# Mutational analysis of a minibinder against an ArsR family regulator

A binder at this site had to satisfy two kinds of chemistry at once: the backbone hydrogen bonds of an exposed strand edge bearing charged side chains, and the largely hydrophobic face of the helix beside it. The target was an ArsR family transcriptional regulator from Thermoprotei, and the starting design was an 84-residue minibinder.

Target sequence: MVKIKIEDVLPSGERISITLEGREVNKRRIMQILDLLKIMGSPPSFKEEKLGETIWRIIVENYGDGSWFTSRELLLSLERELGINVKLNTVATYLLRFYRRGLLERDKVSGYGIKYRLKAFSTTLT

Starting binder sequence: QLLRVEFKSSKLTKEEYKEKFERLKERLKKGNEKEKARIFLEFVAAALGILAPNLLSSVPLEKVSNKKVNYYGILDRIEDYVFN

In the starting complex, the binder's second strand paired with target Arg15, Ser17, Thr19 and Glu21, while its second and third helices covered target Ile18, Leu36, Ile39 and Met40. All structures and binding outcomes described here came from computational prediction, and none was measured. Each step was compared with the parent sequence, meaning the best design up to that point, and its mutations were carried forward only if it ranked better.

## Step 1: S58E

S58E ranked worse than the parent sequence. Binder Ser58, in the second strand, had shared a backbone hydrogen bond with target Thr19, and the variant could not be placed on the target with confidence. Glutamate can make the same backbone bond, so this contact did not explain the result.

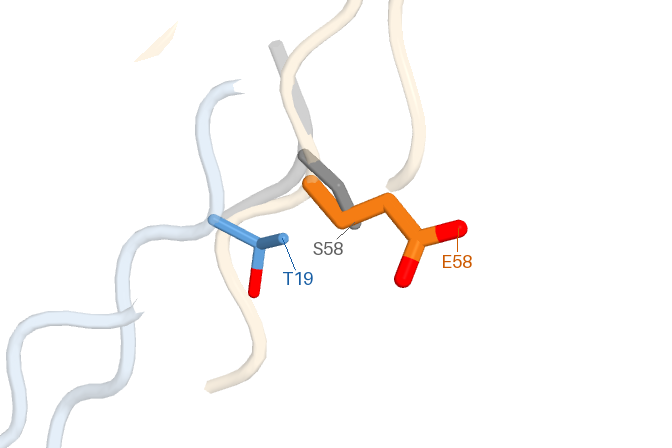
S58E beside target Thr19, with the old side chain in gray, the new one in orange and the target in blue. These views use one predicted model apiece and draw its polar contacts as dashes; the text follows the consensus of the predictions, so the two can differ.

## Step 2: K29R+L41D+N54Q

K29R+L41D+N54Q gave a poorer predicted binder, with no reliable pose. Binder Lys29 had made no steady contact, while Leu41 and Asn54 had only grazed target Ile16 and Glu24, respectively. A charge in place of Leu41 may have disturbed the packing of the second helix, although that mutation was not tested alone.

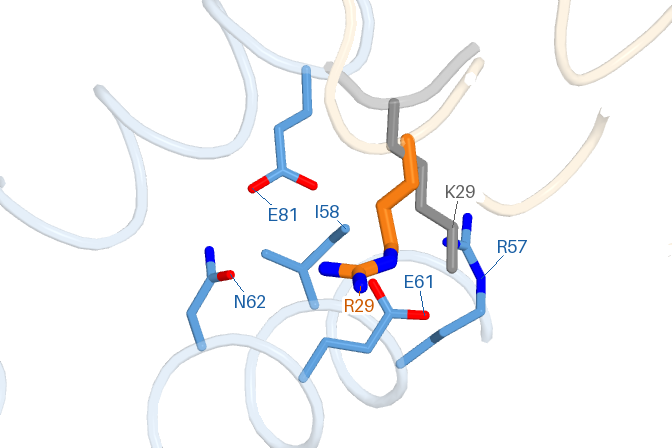
K29R with target Arg57, Ile58, Glu61, Asn62 and Glu81, the variant overlaid on the parent's pose.

## Step 3: K36M+L51E+S65T

The K36M+L51E+S65T variant was predicted to bind more weakly, and its placement was uncertain. In the second helix, binder Leu51 had rested against target Gln32 and Leu36, whereas Lys36 had hardly reached the target. Binder loop residue Ser65 had hydrogen-bonded to the backbone of target Ser12. A carboxylate facing target Leu36 was a plausible cost, but the three effects could not be separated.

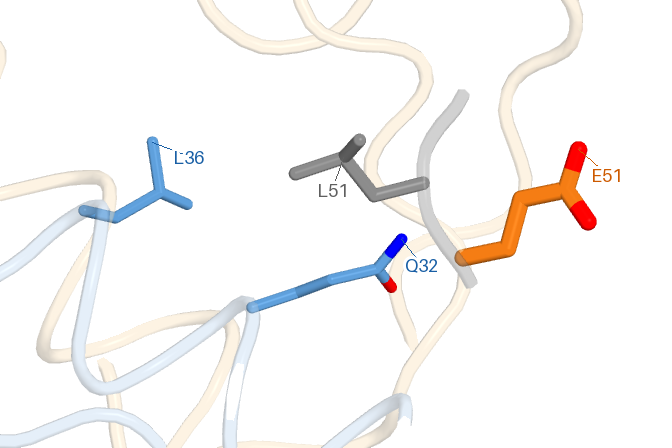
L51E with target Gln32 and Leu36, the variant overlaid on the parent's pose.

## Step 4: I74Y

I74Y left the ranking essentially unchanged and was not retained. In the binder's third helix, Ile74 had contacted target Met40 and Pro43, and tyrosine contacted Met40 and Pro44. Binder Arg77 gained hydrogen bonds to target Ser42 and the Ile39 backbone, while binder Asn70 lost its bond to the Pro44 backbone. These changes may have offset each other.

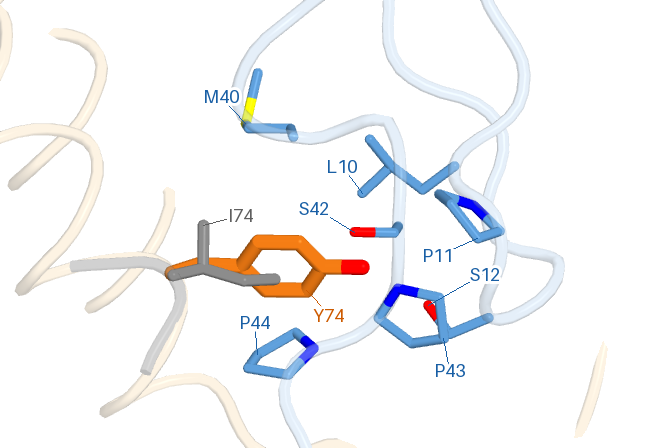
I74Y near target Met40, Pro43 and Pro44, the old binder overlaid on the new pose.

## Step 5: L55I

With L55I, the design ranked worse. Binder loop residue Leu55 had nestled among target Leu20, Gly22, Glu24, Val25 and Arg29, and no dependable complex emerged with isoleucine. Branching next to the backbone may have fitted this loop less well, but there were no new contacts to test that idea against.

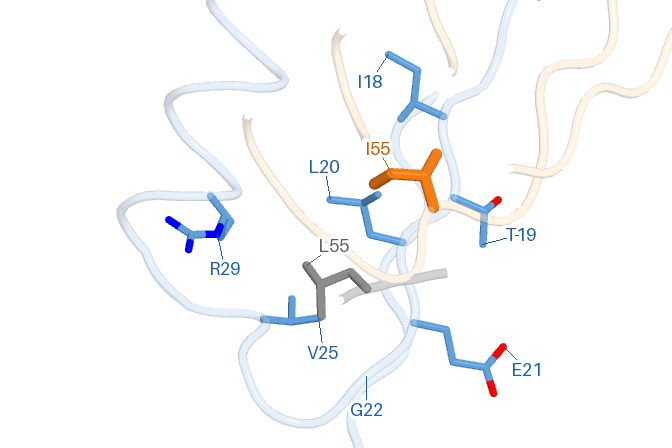
L55I near target Leu20, Gly22, Val25 and Arg29, the variant overlaid on the parent's pose.

## Step 6: P60E+I74Y+Y81F

P60E+I74Y+Y81F ranked far better and became the parent sequence. Binder Glu60 kept the backbone pairing with target Ser17, and Tyr74 again lay against target Met40 and Pro44. In the third helix, Phe81 gave up the tyrosine's hydrogen bond to target Asp35 but still covered Asp35, Leu36 and Ile39. Binder Leu48, Val69 and Tyr71 gained packing on target Ile33, Ser12 and Glu14, respectively, while binder Asn70 lost its contacts with Pro44 and Phe46.

Replacing proline restored a backbone NH, which could have regularized the strand, and phenylalanine may have suited the mostly nonpolar patch. I74Y alone had been neutral, so the gain apparently required at least one of the other two mutations.

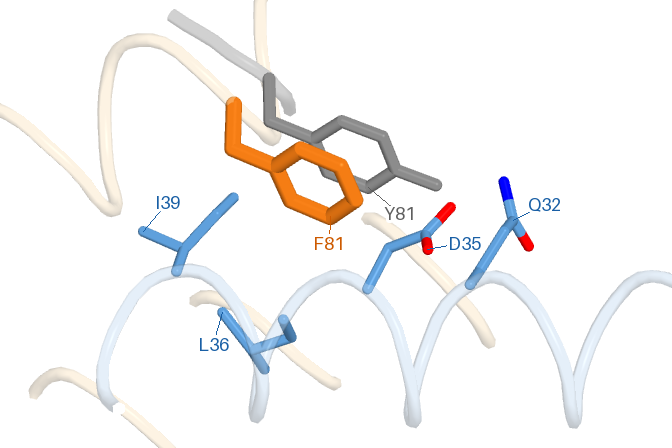
Y81F with target Gln32, Asp35, Leu36 and Ile39.

## Step 7: L55N+Y71K+I78V

L55N+Y71K+I78V produced a far poorer predicted binder, and the pose shifted. Binder Asn55 exchanged leucine's packing around target Leu20 and Val25 for hydrogen bonds to Glu21 and Arg29. In the third helix, Lys71 formed a salt bridge with target Glu14, and Val78 kept target Leu36 but no longer reached Met40. The added polar contacts evidently did not compensate, perhaps because they competed with water while hydrophobic coverage was lost.

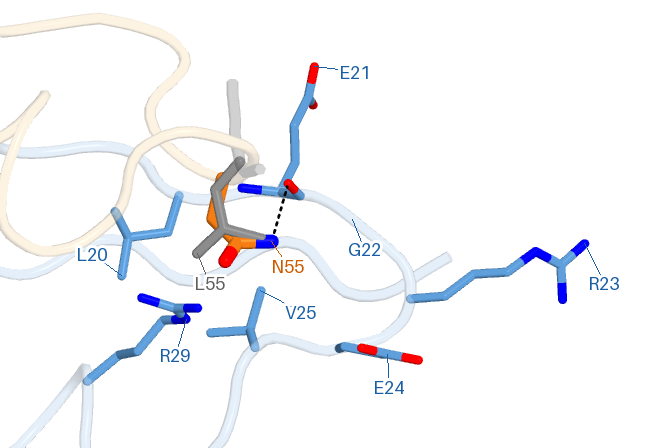
L55N with target Leu20 through Val25 and Arg29.

## Step 8: G73M

G73M weakened predicted binding. Binder Gly73, in the third helix, had brushed target Pro44 and Ser45, and methionine found no consistent partner. Binder Tyr74 also lost its packing on Pro44, and Arg77 its hydrogen bond to target Ser42. This suggested that the absence of a side chain let the target loop approach the helix.

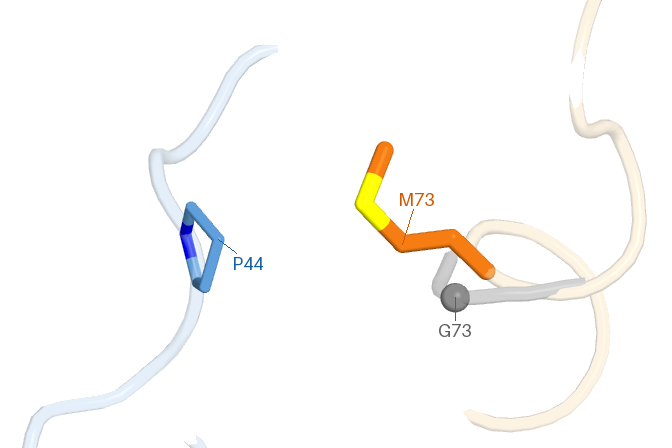
G73M beside target Pro44.

## Step 9: S57N+S58A+Y74L

The S57N+S58A+Y74L variant ranked worse. The two strand positions behaved as before, with Asn57 skimming target Thr19 and Leu20 and Ala58 pairing with the Thr19 backbone. Binder Leu74 reached target Met40 but not Pro44, and binder Arg77 lost hydrogen bonds to Ser42 and the Pro43 backbone. A looser hold on this target loop was the likeliest cause, though Y74L was not isolated.

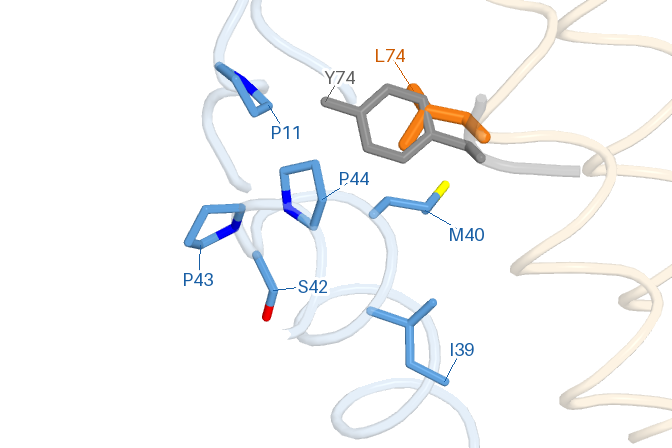
Y74L near target Met40, Ser42, Pro43 and Pro44.

## Step 10: L48A

L48A was predicted to bind more tightly and was carried forward. Leu48, in the binder's second helix, had pressed against target Ile18 and Ile33, which alanine touched only lightly. In exchange, binder Val44 gained packing on target Ile18 and Met40, and Leu51 regained target Gln32. The smaller side chain probably let the helix settle against the hydrophobic face, outweighing contacts lost by binder Tyr71 and Arg77.

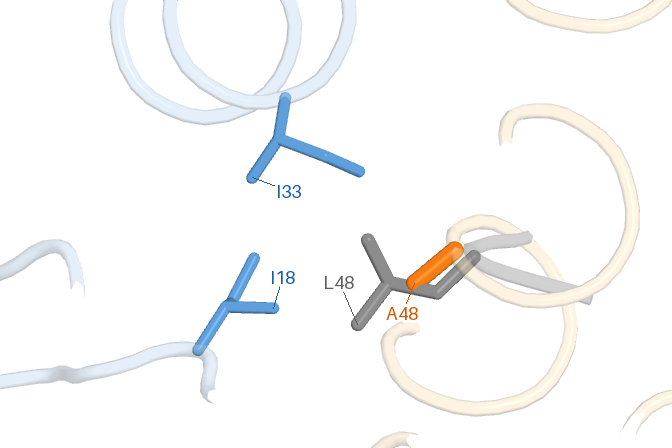
L48A with target Ile18 and Ile33, the old binder overlaid on the new pose.

## Step 11: E62Y

E62Y ranked level with the parent sequence and was not adopted. Binder Tyr62 preserved the strand's backbone bond and packing with target Arg15 but gave up the salt bridge, while binder Glu60 gained a hydrogen bond to target Ser17. That salt bridge therefore appeared dispensable in this background.

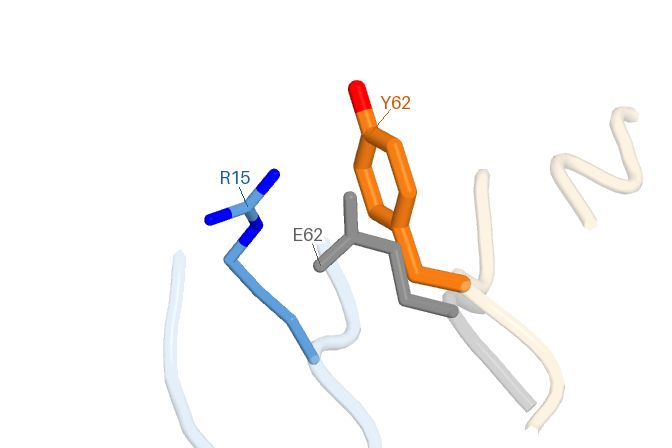
E62Y beside target Arg15.

## Step 12: K63L

K63L made no appreciable difference to predicted binding, so lysine stayed. The salt bridge from this strand position to target Glu14 gave way to a marginal contact. Binder Val64 and Tyr71 lost hydrogen bonds to Glu14 as well, but new packing by Val64 on target Gly13 and by Val69 on Glu14 may have compensated.

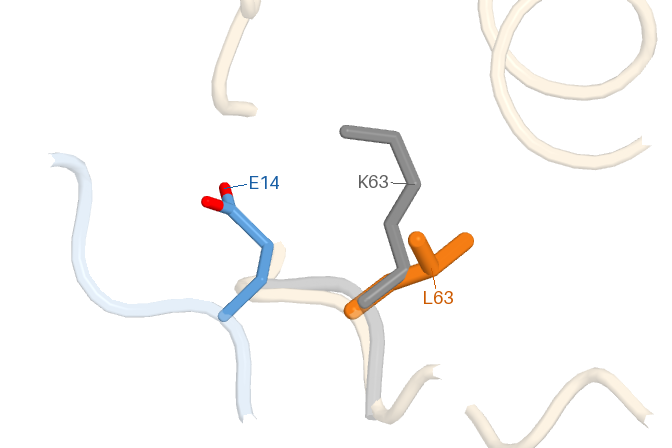
K63L beside target Glu14, the old binder overlaid on the new pose.

## Step 13: K63E+K68R+R77A

K63E+K68R+R77A was a poorer predicted binder. From the third helix, binder Arg77 had hydrogen-bonded to target Ser45 and to the backbone of Ile39, Ser42 and Pro43, whereas alanine merely grazed Ile39. Binder Glu63 lost the salt bridge to target Glu14, and loop residue Arg68 lost the one to target Glu61. Since the Glu14 bridge had been expendable in step 12, the missing arginine network was a reasonable suspect, although repulsion between Glu63 and Glu14 or the change at position 68 could have contributed.

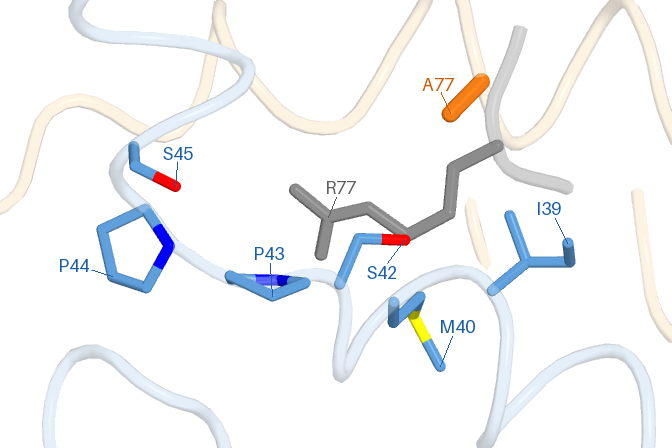
R77A with target Ile39, Met40 and Ser42 through Ser45.

## Step 14: K34D+L55V+K68P

K34D+L55V+K68P ranked about the same, and the parent sequence stood. Binder Val55 held target Glu24 and Val25 but lost Leu20, Glu21 and Gly22, while neighboring Asn54 gained a hydrogen bond to Glu24. Neither Asp34 nor Pro68 of the binder engaged the target steadily. In this combination, a smaller, branched hydrophobic residue at position 55 was tolerated, as was loss of the Lys68 salt bridge.

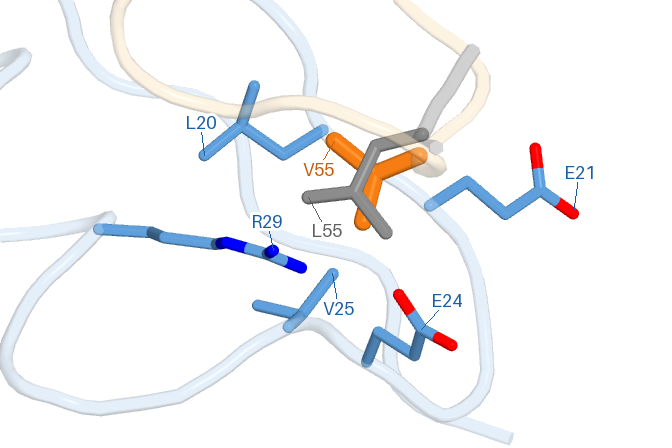
L55V with target Leu20, Glu21, Glu24, Val25 and Arg29, the old binder overlaid on the new pose.

## Step 15: L51M+V59A+L61I

Predicted binding was far weaker with L51M+V59A+L61I, and no trustworthy pose was found. Binder Leu51 had covered target Gln32, Ile33 and Leu36. On the strand, Val59 had contacted target Ile16 and Ile18, and Leu61 target Glu14 and Ile16. All three replacements were nonpolar, which suggested that side-chain size and shape mattered somewhere in this cluster.

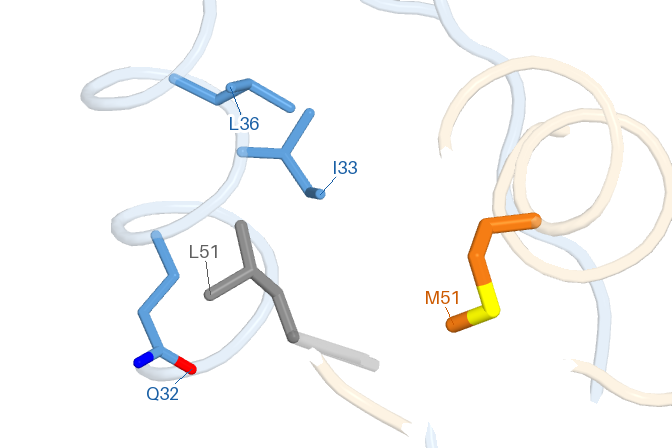
L51M with target Gln32, Ile33 and Leu36, the variant overlaid on the parent's pose.

## Step 16: A52P+Y74A+F81N

A52P+Y74A+F81N ranked far worse and left the binding mode unresolved. The mutations removed the binder rings that had covered target Met40 and Pro44 (Tyr74) and target Asp35, Leu36 and Ile39 (Phe81). Proline may also have strained the loop where binder Ala52 had met target Leu20 and Arg29. Any of these changes could have accounted for the drop.

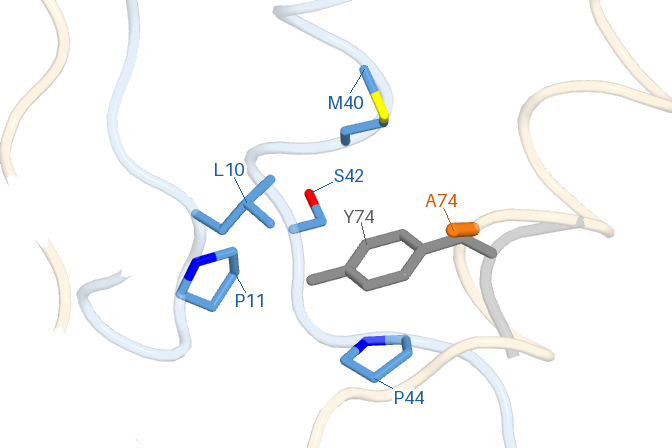
Y74A near target Met40, Ser42 and Pro44, the variant overlaid on the parent's pose.

## Step 17: F40Y+E60D+E62Y

The F40Y+E60D+E62Y variant was predicted to bind much more weakly. Binder Tyr40, in the second helix, still contacted target Met40. Asp60 and Tyr62 kept their backbone pairing, but the salt bridges that the parent's glutamates made with target Lys5 and Arg15, respectively, disappeared. E62Y alone had been neutral, so the cost may have come from the shorter acid at position 60, from losing both bridges together, or from a hydroxyl in the nonpolar surroundings of position 40.

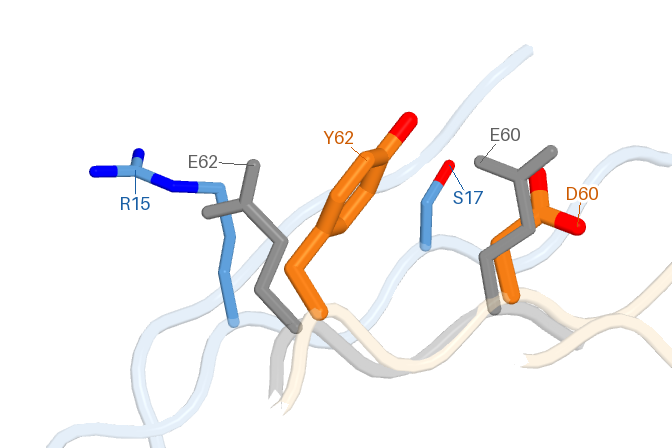
E60D+E62Y with target Arg15 and Ser17, the old binder overlaid on the new pose.

## Step 18: A48H

A48H yielded a far poorer predicted binder that could not be confidently positioned. Binder Ala48 had sat in light contact with target Ile18, Ile33 and Leu36. Histidine was probably too bulky and polar for that space, consistent with alanine having outranked leucine.

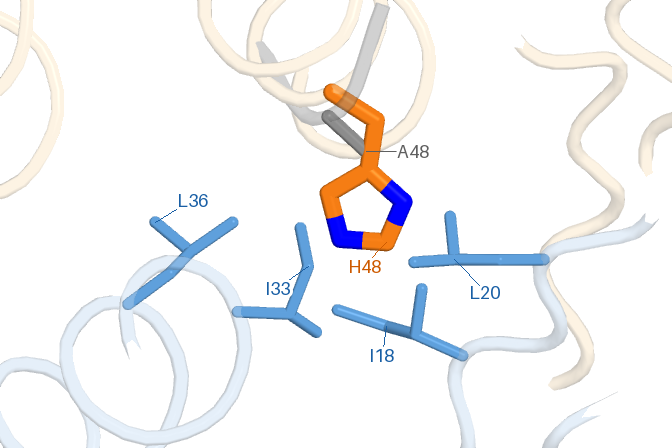
A48H with target Ile18, Leu20, Ile33 and Leu36, the variant overlaid on the parent's pose.

## Step 19: K25R+S57I+S58E

K25R+S57I+S58E ranked better and was retained. Binder Arg25, in the first helix, had no stable contact with the target. Ile57 lightly touched target Ile18 in addition to Thr19 and Leu20, and Glu58 kept the backbone bond to Thr19. These contacts did not explain the gain, although isoleucine's preference for strands may have helped. S58E had ranked worse alone in step 1, so its effect either depended on the background or was outweighed here.

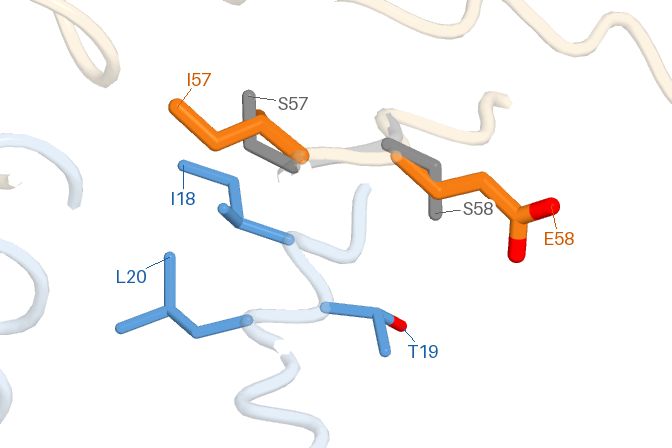
S57I+S58E with target Ile18, Thr19 and Leu20, the old binder overlaid on the new pose.

## Final design: K25R+L48A+S57I+S58E+P60E+I74Y+Y81F

The design from step 19 was the best overall. It combined the mutations of steps 6, 10 and 19, ranked far better than the starting design, and had a confidently predicted interface.

Final binder sequence: QLLRVEFKSSKLTKEEYKEKFERLRERLKKGNEKEKARIFLEFVAAAAGILAPNLLIEVELEKVSNKKVNYYGYLDRIEDFVFN

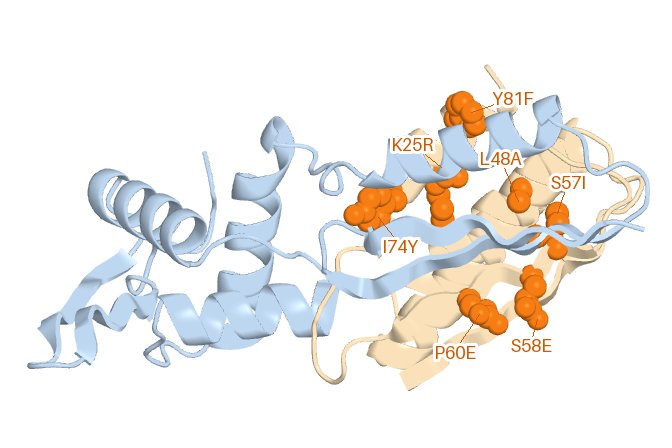
The final complex, with the target in pale blue, the binder in pale orange and side chains that differ from the start as orange spheres.

## What the predictions favored at this site

The predictions favored a binder strand whose positions 56, 58, 60 and 62 paired with the backbone of target Glu21, Thr19, Ser17 and Arg15, with binder Val59 and Leu61 over the patch formed by target Ile16 and Ile18. The best designs carried glutamate at position 60, within reach of target Lys5. The salt bridges from binder positions 62 and 63 were individually dispensable.

Against the target helix, the favored binder residues were nonpolar: Val44, Leu51, Ile78 and Phe81, with a small alanine at position 48. Position 55 was best served by leucine near target Val25, with valine tolerated in one combination. Along the target segment from Ile39 to Ser45, the predictions favored glycine at binder position 73, an aromatic ring at 74 and an arginine at 77 donating hydrogen bonds to the backbone.

Single mutations argued against bulk at binder positions 48 and 73 and against isoleucine at 55. Combined mutations argued, less directly, against shrinking Val59, Tyr74, Arg77 or Ile78, and against polar or charged replacements for Leu41, Leu51, Leu55 or Phe81.